# A minibinder on the strands and loops of the antitoxin YwqK

The surface this binder covers is a stretch of β-strands and connecting loops, where aromatic side chains lie among acidic and basic ones. It belongs to YwqK, the antitoxin component of the YwqJK toxin-antitoxin module from Nocardiopsis. The binder is a helical protein of 94 residues.

Target sequence: MNEEGLDYNYDENLTLYKGSPFTGQAVERNSKGNIVELATYKKGIEHGLQKSWHPEGDIKSEGFTNSGIACGVWKSWFPNGQISEETEFDASGNRIYLRQWNISGEITREEYFHERLAPPITPEEQ

Starting binder: SEEERRRRRLELLREFIKEQRRDLGEEDFELTEEEIEEFLDIIFTRNPDQLSKVRGFDPDRPDGIDPDDFALFLRIPFARLLYRFFKREVERRR

Structure prediction before any mutation:
């Protein structure tokens, strides 16, 4: 589904296709025809996988939304493929941590935003 | 201060817009400063469900939001969608 066929209803905050809330995936293309965004919708609201790309095709960002709210781990990358940022959101959309890298792959920033936000422990370690 | 936070949010929004123009290959399209301020207001006034999860958000006082939290909102694909719809509206008016 190309994003050009979508409209937005500001009163209801819903993304529409031919007047009805859209369910499915939509892509946005730049002027060169390259895909720069993939967005997933359920009943007019962002739900599921969301991705974006740098203009020449390298992955730029990736994450999930649950009924319009960012959830889980969101990642961003420099055009050369090096990860640039990682942000985790809890199930309610609250930011858990932020980690940033420079283009050489060195961590340049790391912050935790809740008193219980030490790095996640895998379930088998509990 | 509130004025300093608004100025920071506008700076972040200007950088976001430059990024969208570059990514989309739309270098010849520019928003005026007034249009950029209008876009900021639309983000805060008309999309409260998405913004309710940004820490410090108050729909009656949108300039109270922490700029770092606003920067994270701008990374969600919803922000690009809003930019595309706002750009269409500006083009229609011109």

At the outset, the binder's fifth helix lies across target Tyr8, Tyr41 and Trp74 and forms salt bridges with target Glu28 and Glu37. Its first helix meets target Lys60, and its fourth meets target Glu85, Arg95 and Arg109. All structures and binding outcomes here are computer predictions, not measurements.

## Round 1: R75A+F86L

The interaction made by the R75A+F86L variant is predicted to lose strength against the starting design. Binder Arg75, in helix 4, forms a salt bridge with target Glu85, which alanine cannot do. Binder Phe86, in helix 5, only grazes target Tyr10. The variant cannot be placed reliably on the target, and neither mutation can be blamed individually. Both are dropped.

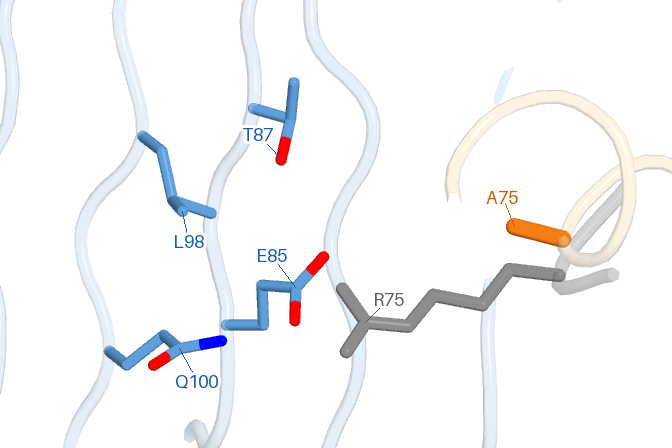
R75A near target Glu85 and Leu98, with the old side chain in gray, the new one in orange and target residues in blue. Dashes in these pictures mark polar contacts in a single prediction; the discussion ignores those that don't recur across predictions.

## Round 2: L81K

Under L81K, the predicted affinity moves upward. Binder Leu81, in helix 5, rests against target Tyr41. Lysine instead lies along target Tyr8, hydrogen-bonds to Thr15 and forms a salt bridge with Glu46, while binder Phe85 gains contact with target Tyr10. Lysine probably suits this mixed site because its hydrocarbon stem can cover a ring while its charged tip reaches polar partners. L81K is carried forward.

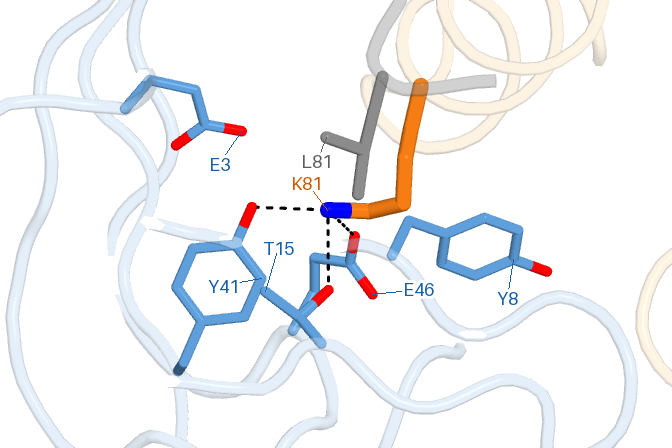
L81K among target Glu3, Tyr8, Thr15, Tyr41 and Glu46.

## Round 3: E89D

The binder bearing E89D is expected to engage the target about as tightly as the best design so far. Binder Glu89, in helix 5, has no stable partner, and the shorter aspartate only brushes target Tyr10. Binder Arg46 and Phe85 lose their packing against that ring at no evident cost. The mutation is not kept.

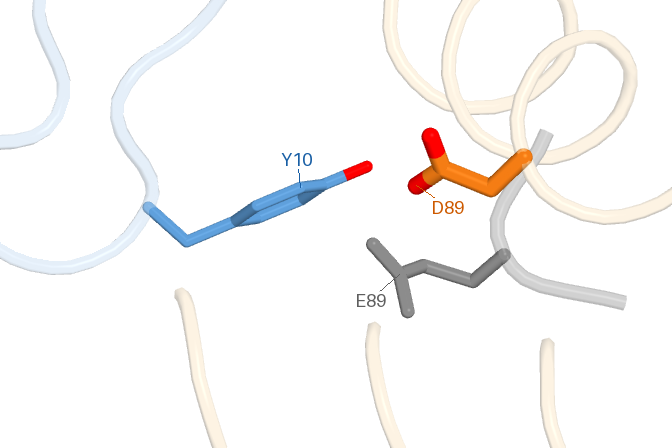
E89D beside target Tyr10.

## Round 4: R75K

The interaction made by the R75K variant keeps roughly the predicted strength of the best design so far. Lysine preserves the helix 4 salt bridge to target Glu85 and also lies against that side chain. Either positive group appears to serve, and Arg75 stays.

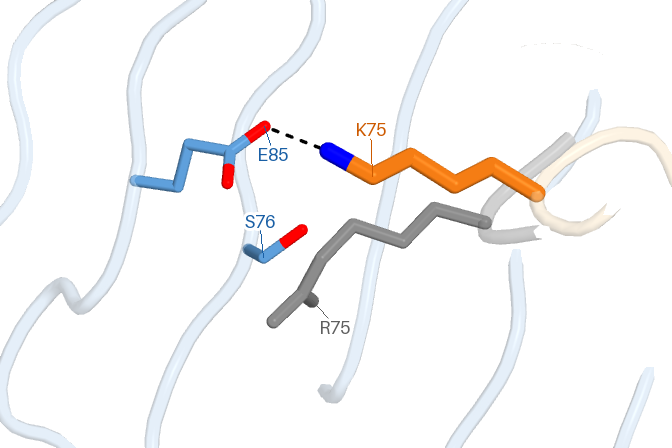
R75K with target Ser76 and Glu85.

## Round 5: D23F

Under D23F, the computed affinity falls. Binder Asp23, in helix 1, pairs with target Lys60. Phenylalanine gives up that salt bridge for contact with target Val36, and the backbone hydrogen bond from binder Leu24 to target Ser31 disappears. The new nonpolar contact and small gains elsewhere apparently do not repay these losses, so Asp23 stays.

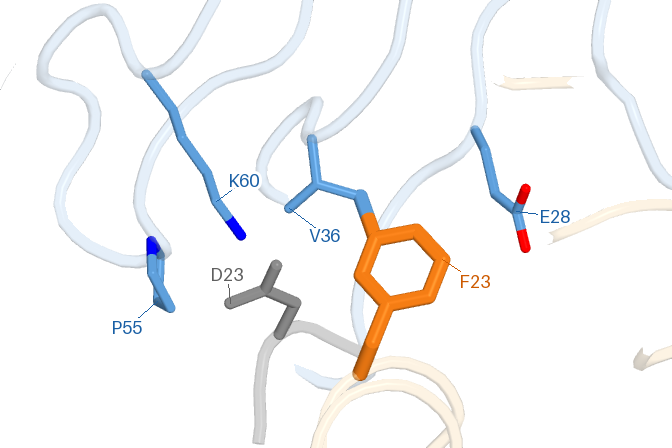
D23F near target Val36, Pro55 and Lys60.

## Round 6: R46M

The binder bearing R46M is predicted to hold the target about as tightly as the best design so far. Binder Arg46, in helix 2, lies against target Tyr10, hydrogen-bonds to it and forms a salt bridge with target Asp11. Methionine retains only the packing, which suggests that the polar contacts add little net benefit. The mutation is set aside.

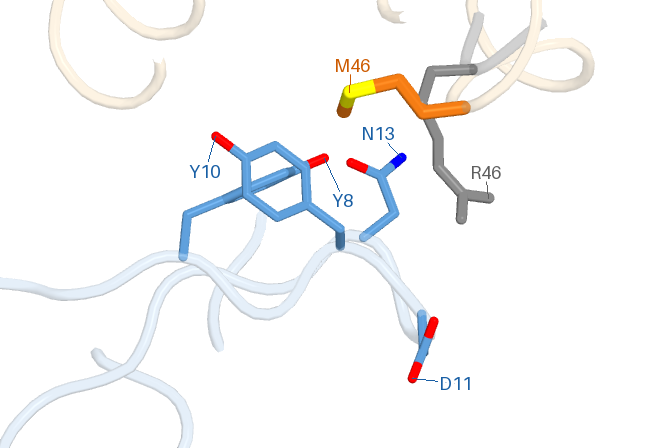
R46M beside target Tyr10 and Asp11.

## Round 7: K53R

The K53R variant roughly matches the best design so far in modelled strength. Binder Lys53, in helix 3, rests on target Ile69 and Ser92. Arginine moves to target Gly68 and forms a salt bridge with target Glu46. Binder Asn47 gains contact with target Tyr10 as binder Arg46 loses its packing there. These exchanges seem to cancel, and Lys53 stays.

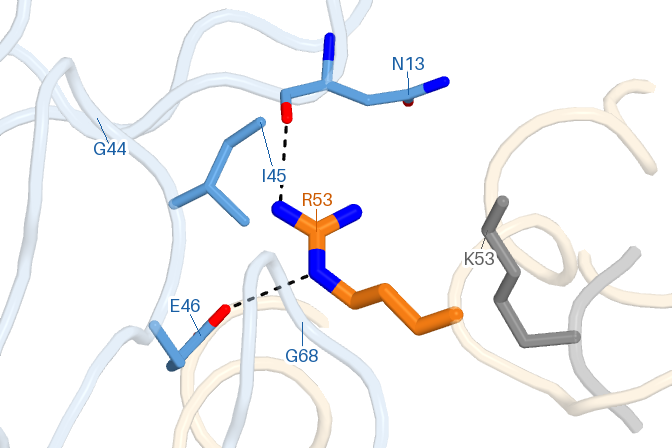
K53R near target Asn13, Glu46 and Gly68, with the old binder overlaid on the new pose.

## Round 8: Q50N

Under Q50N, the predicted affinity hardly moves. Binder Gln50, in helix 3, only skims target Gly68, while the shorter asparagine hydrogen-bonds to target Asn13. Such a bond may be worth little when both amides could bond to water instead. The mutation is not adopted.

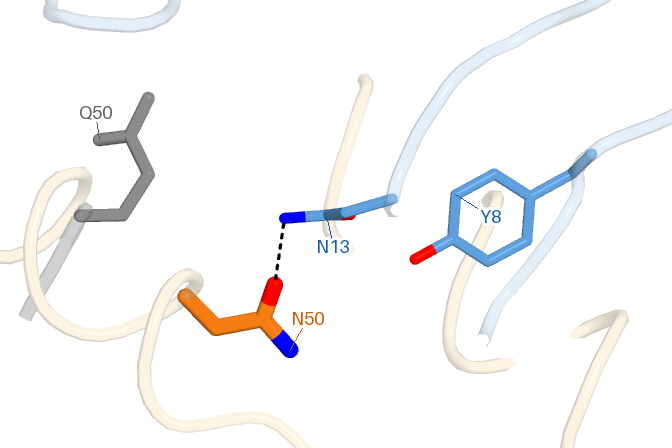
Q50N with target Tyr8 and Asn13.

## Round 9: R80E

The binder bearing R80E is expected to engage the target less tightly than the best design so far. Binder Arg80, in helix 5, forms a salt bridge with target Glu37 but sits near the positive target Lys60. Glutamate reverses this, pairing with Lys60 and facing the negative Glu37. Packing also lapses between binder Leu24 and target Glu28, and between binder Phe78 and target Tyr8. Glu37 seems the more valuable partner, and Arg80 stays.

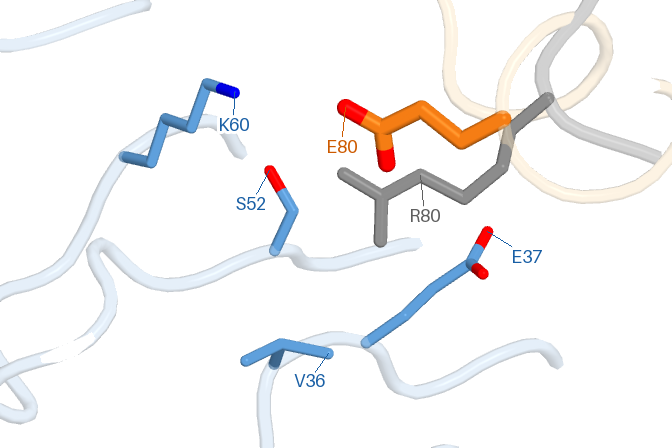
R80E with target Glu37 and Lys60.

## Round 10: R22H

The interaction made by the R22H variant is predicted to keep about the strength of the best design so far. Binder Arg22, in helix 1, has only a glancing contact with target Pro55. Histidine settles its ring against the proline, but the closer fit brings no clear benefit and is not retained.

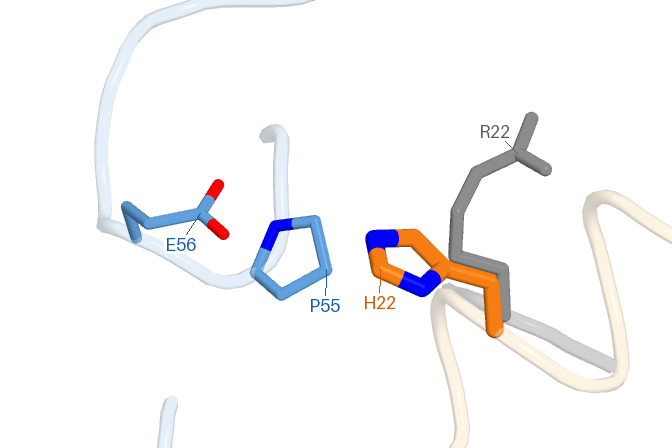
R22H beside target Pro55 and Glu56.

## Round 11: D23G

Under D23G, the modelled affinity moves downward. Glycine removes the helix 1 side chain that pairs with target Lys60, leaving faint contacts with target Asn30, Val36 and Pro55. Glycine can also destabilize a helix, but the loss it shares with phenylalanine is the salt bridge. The mutation is dropped.

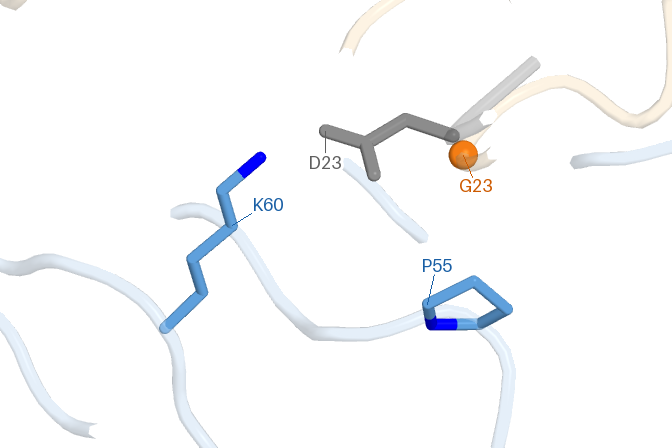
D23G near target Pro55 and Lys60.

## Round 12: D23Y

The binder bearing D23Y is predicted to bind less tightly than the best design so far. Tyrosine lies against target Lys60 but cannot supply aspartate's negative charge, and a new contact between binder Lys81 and target Tyr41 does not compensate. With glycine and both aromatic replacements faring worse, charge is the likeliest requirement at binder position 23. Aspartate stays.

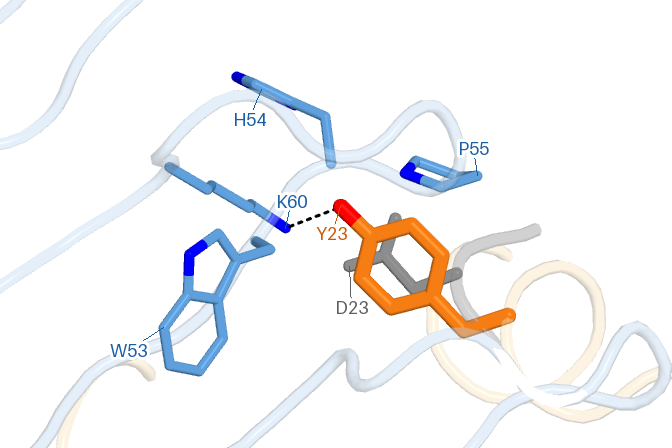
D23Y among target Trp53, Pro55 and Lys60.

## Round 13: E19K

The interaction made by the E19K variant loses a great deal of predicted strength against the best design so far. Binder Glu19, one helical turn from Asp23, leans on target Lys60 and forms a salt bridge with it. With lysine here, no dependable binding arrangement emerges. Turning attraction into repulsion is a plausible cause, and the mutation is discarded.

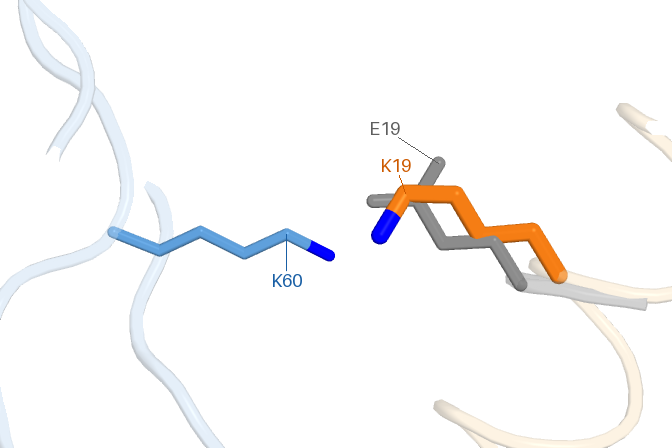
E19K with target Lys60.

## Round 14: K53R+R75K

Under K53R+R75K, the predicted affinity rises. Binder Arg53 leaves the lysine's contacts with target Ile69 and Ser92 for Gly68, a salt bridge with Glu46 and a hydrogen bond to the Asn13 backbone. Binder Lys75 keeps the bridge to target Glu85 and adds a hydrogen bond to target Ser76. The binder repositions, bringing its loop residue Arg55 against target Ile69, Phe89 and Gly93.

Each mutation was neutral alone, so the gain appears to need both, perhaps through this new seating. Both are carried forward.

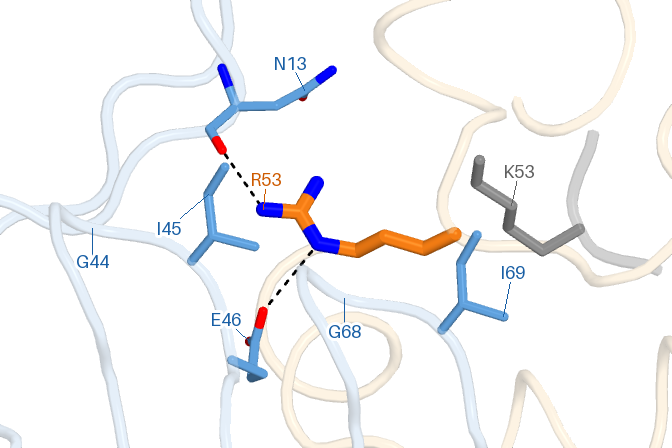
K53R near target Asn13, Glu46, Gly68 and Ile69, with the old binder overlaid on the new pose.

## Round 15: L24R

The binder bearing L24R is expected to engage the target far less tightly than the best design so far. Binder Leu24, in helix 1, lightly touches target Glu28, Asn30, Ser31 and Val36. Arginine forms salt bridges with target Glu28 and Glu37 and a backbone hydrogen bond with Ser31. However, the binder shifts: its Arg53 loses the bonds to target Asn13 and Glu46, and its Arg55 leaves target Ile69. The local gains may come at the expense of the wider fit. Leu24 stays.

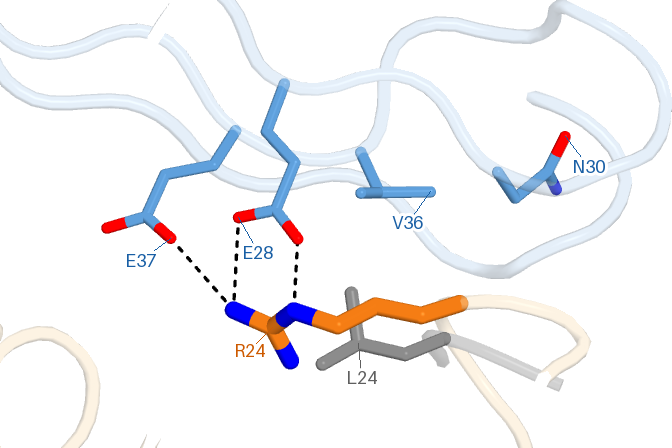
L24R among target Glu28, Asn30, Val36 and Glu37.

## Round 16: Q50Y

The interaction made by the Q50Y variant gains predicted strength over the best design so far. Binder Gln50 now only grazes target Tyr10 and Asn13, whereas tyrosine sits against Asn13. The broad ring probably covers this spot better than a small amide does, although binder Ile76 loses contact with target Trp74. Q50Y is carried forward.

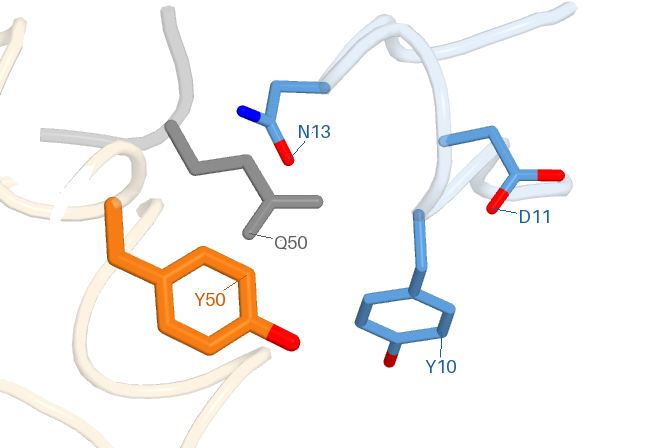
Q50Y near target Tyr10, Asp11 and Asn13.

## Round 17: R55K+D69T

Under R55K+D69T, the computed affinity drops sharply. In a binder loop, Arg55 lies against target Ile69 and Gly93; lysine keeps Gly93 but trades Ile69 for Asn94. In helix 4, binder Asp69 forms a salt bridge with target Arg95, which neutral threonine scarcely contacts. The backbone hydrogen bond from binder Asp68 to Arg95 also goes, as does the bond from binder Arg53 to target Asn13. Either mutation or both could be responsible, and neither is kept.

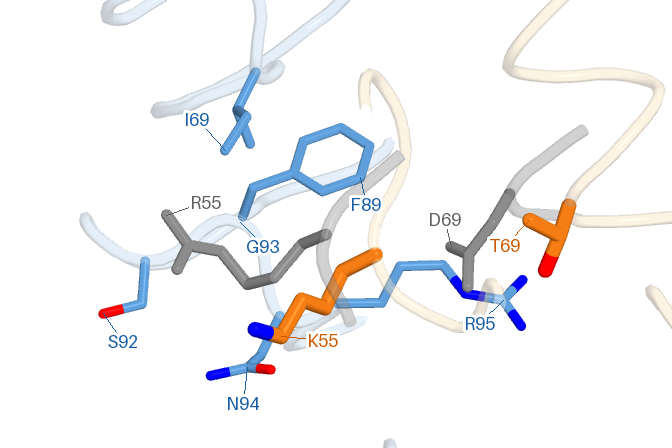
R55K+D69T near target Ile69, Gly93, Asn94 and Arg95.

## What this target wants from a binder

The best design overall carries Q50Y+K53R+R75K+L81K. It is predicted to bind far more strongly than the starting design, with a confidently modelled interface.

Final binder: SEEERRRRRLELLREFIKEQRRDLGEEDFELTEEEIEEFLDIIFTRNPDYLSRVRGFDPDRPDGIDPDDFALFLKIPFARKLYRFFKREVERRR

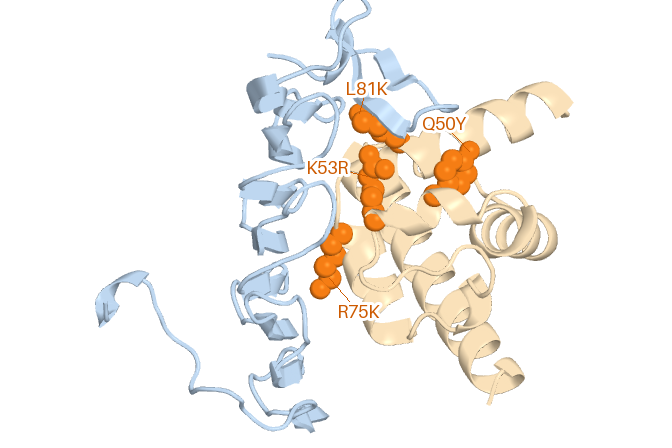
The final complex, with the target in pale blue, the binder in pale orange and the side chains that differ from the start as orange spheres.

The predictions favor charges matched to each patch of the target. Binder positions 19 and 23 need acidic side chains for target Lys60. Binder Asp68 and Asp69 likewise pair with target Arg109 and Arg95, although neither was tested alone. Target Glu37 is better served by arginine than by glutamate at binder position 80, and the untested binder Arg84 pairs with target Glu28. Arginine at binder position 53 and lysine at 75, facing target Glu46 and Glu85, are favored as a pair.

Near the target's first strands, the predictions favor an aromatic ring at binder position 50, against target Asn13, and lysine at 81. That lysine keeps its contact with target Tyr8, while its acidic partner changes from Glu46 to Glu3 in the final model. Binder Leu72, Ile76, Pro77, Phe78 and Phe85 supply nonpolar packing, though none was varied. Binder positions 22, 46 and 89 tolerate the substitutions tried.

The predictions argue against reversing the charge at binder position 19 or 80, removing it at 23, placing arginine at 24, and the combinations R75A+F86L and R55K+D69T. A new salt bridge is no guarantee of stronger predicted binding, and is best judged alongside the contacts it displaces.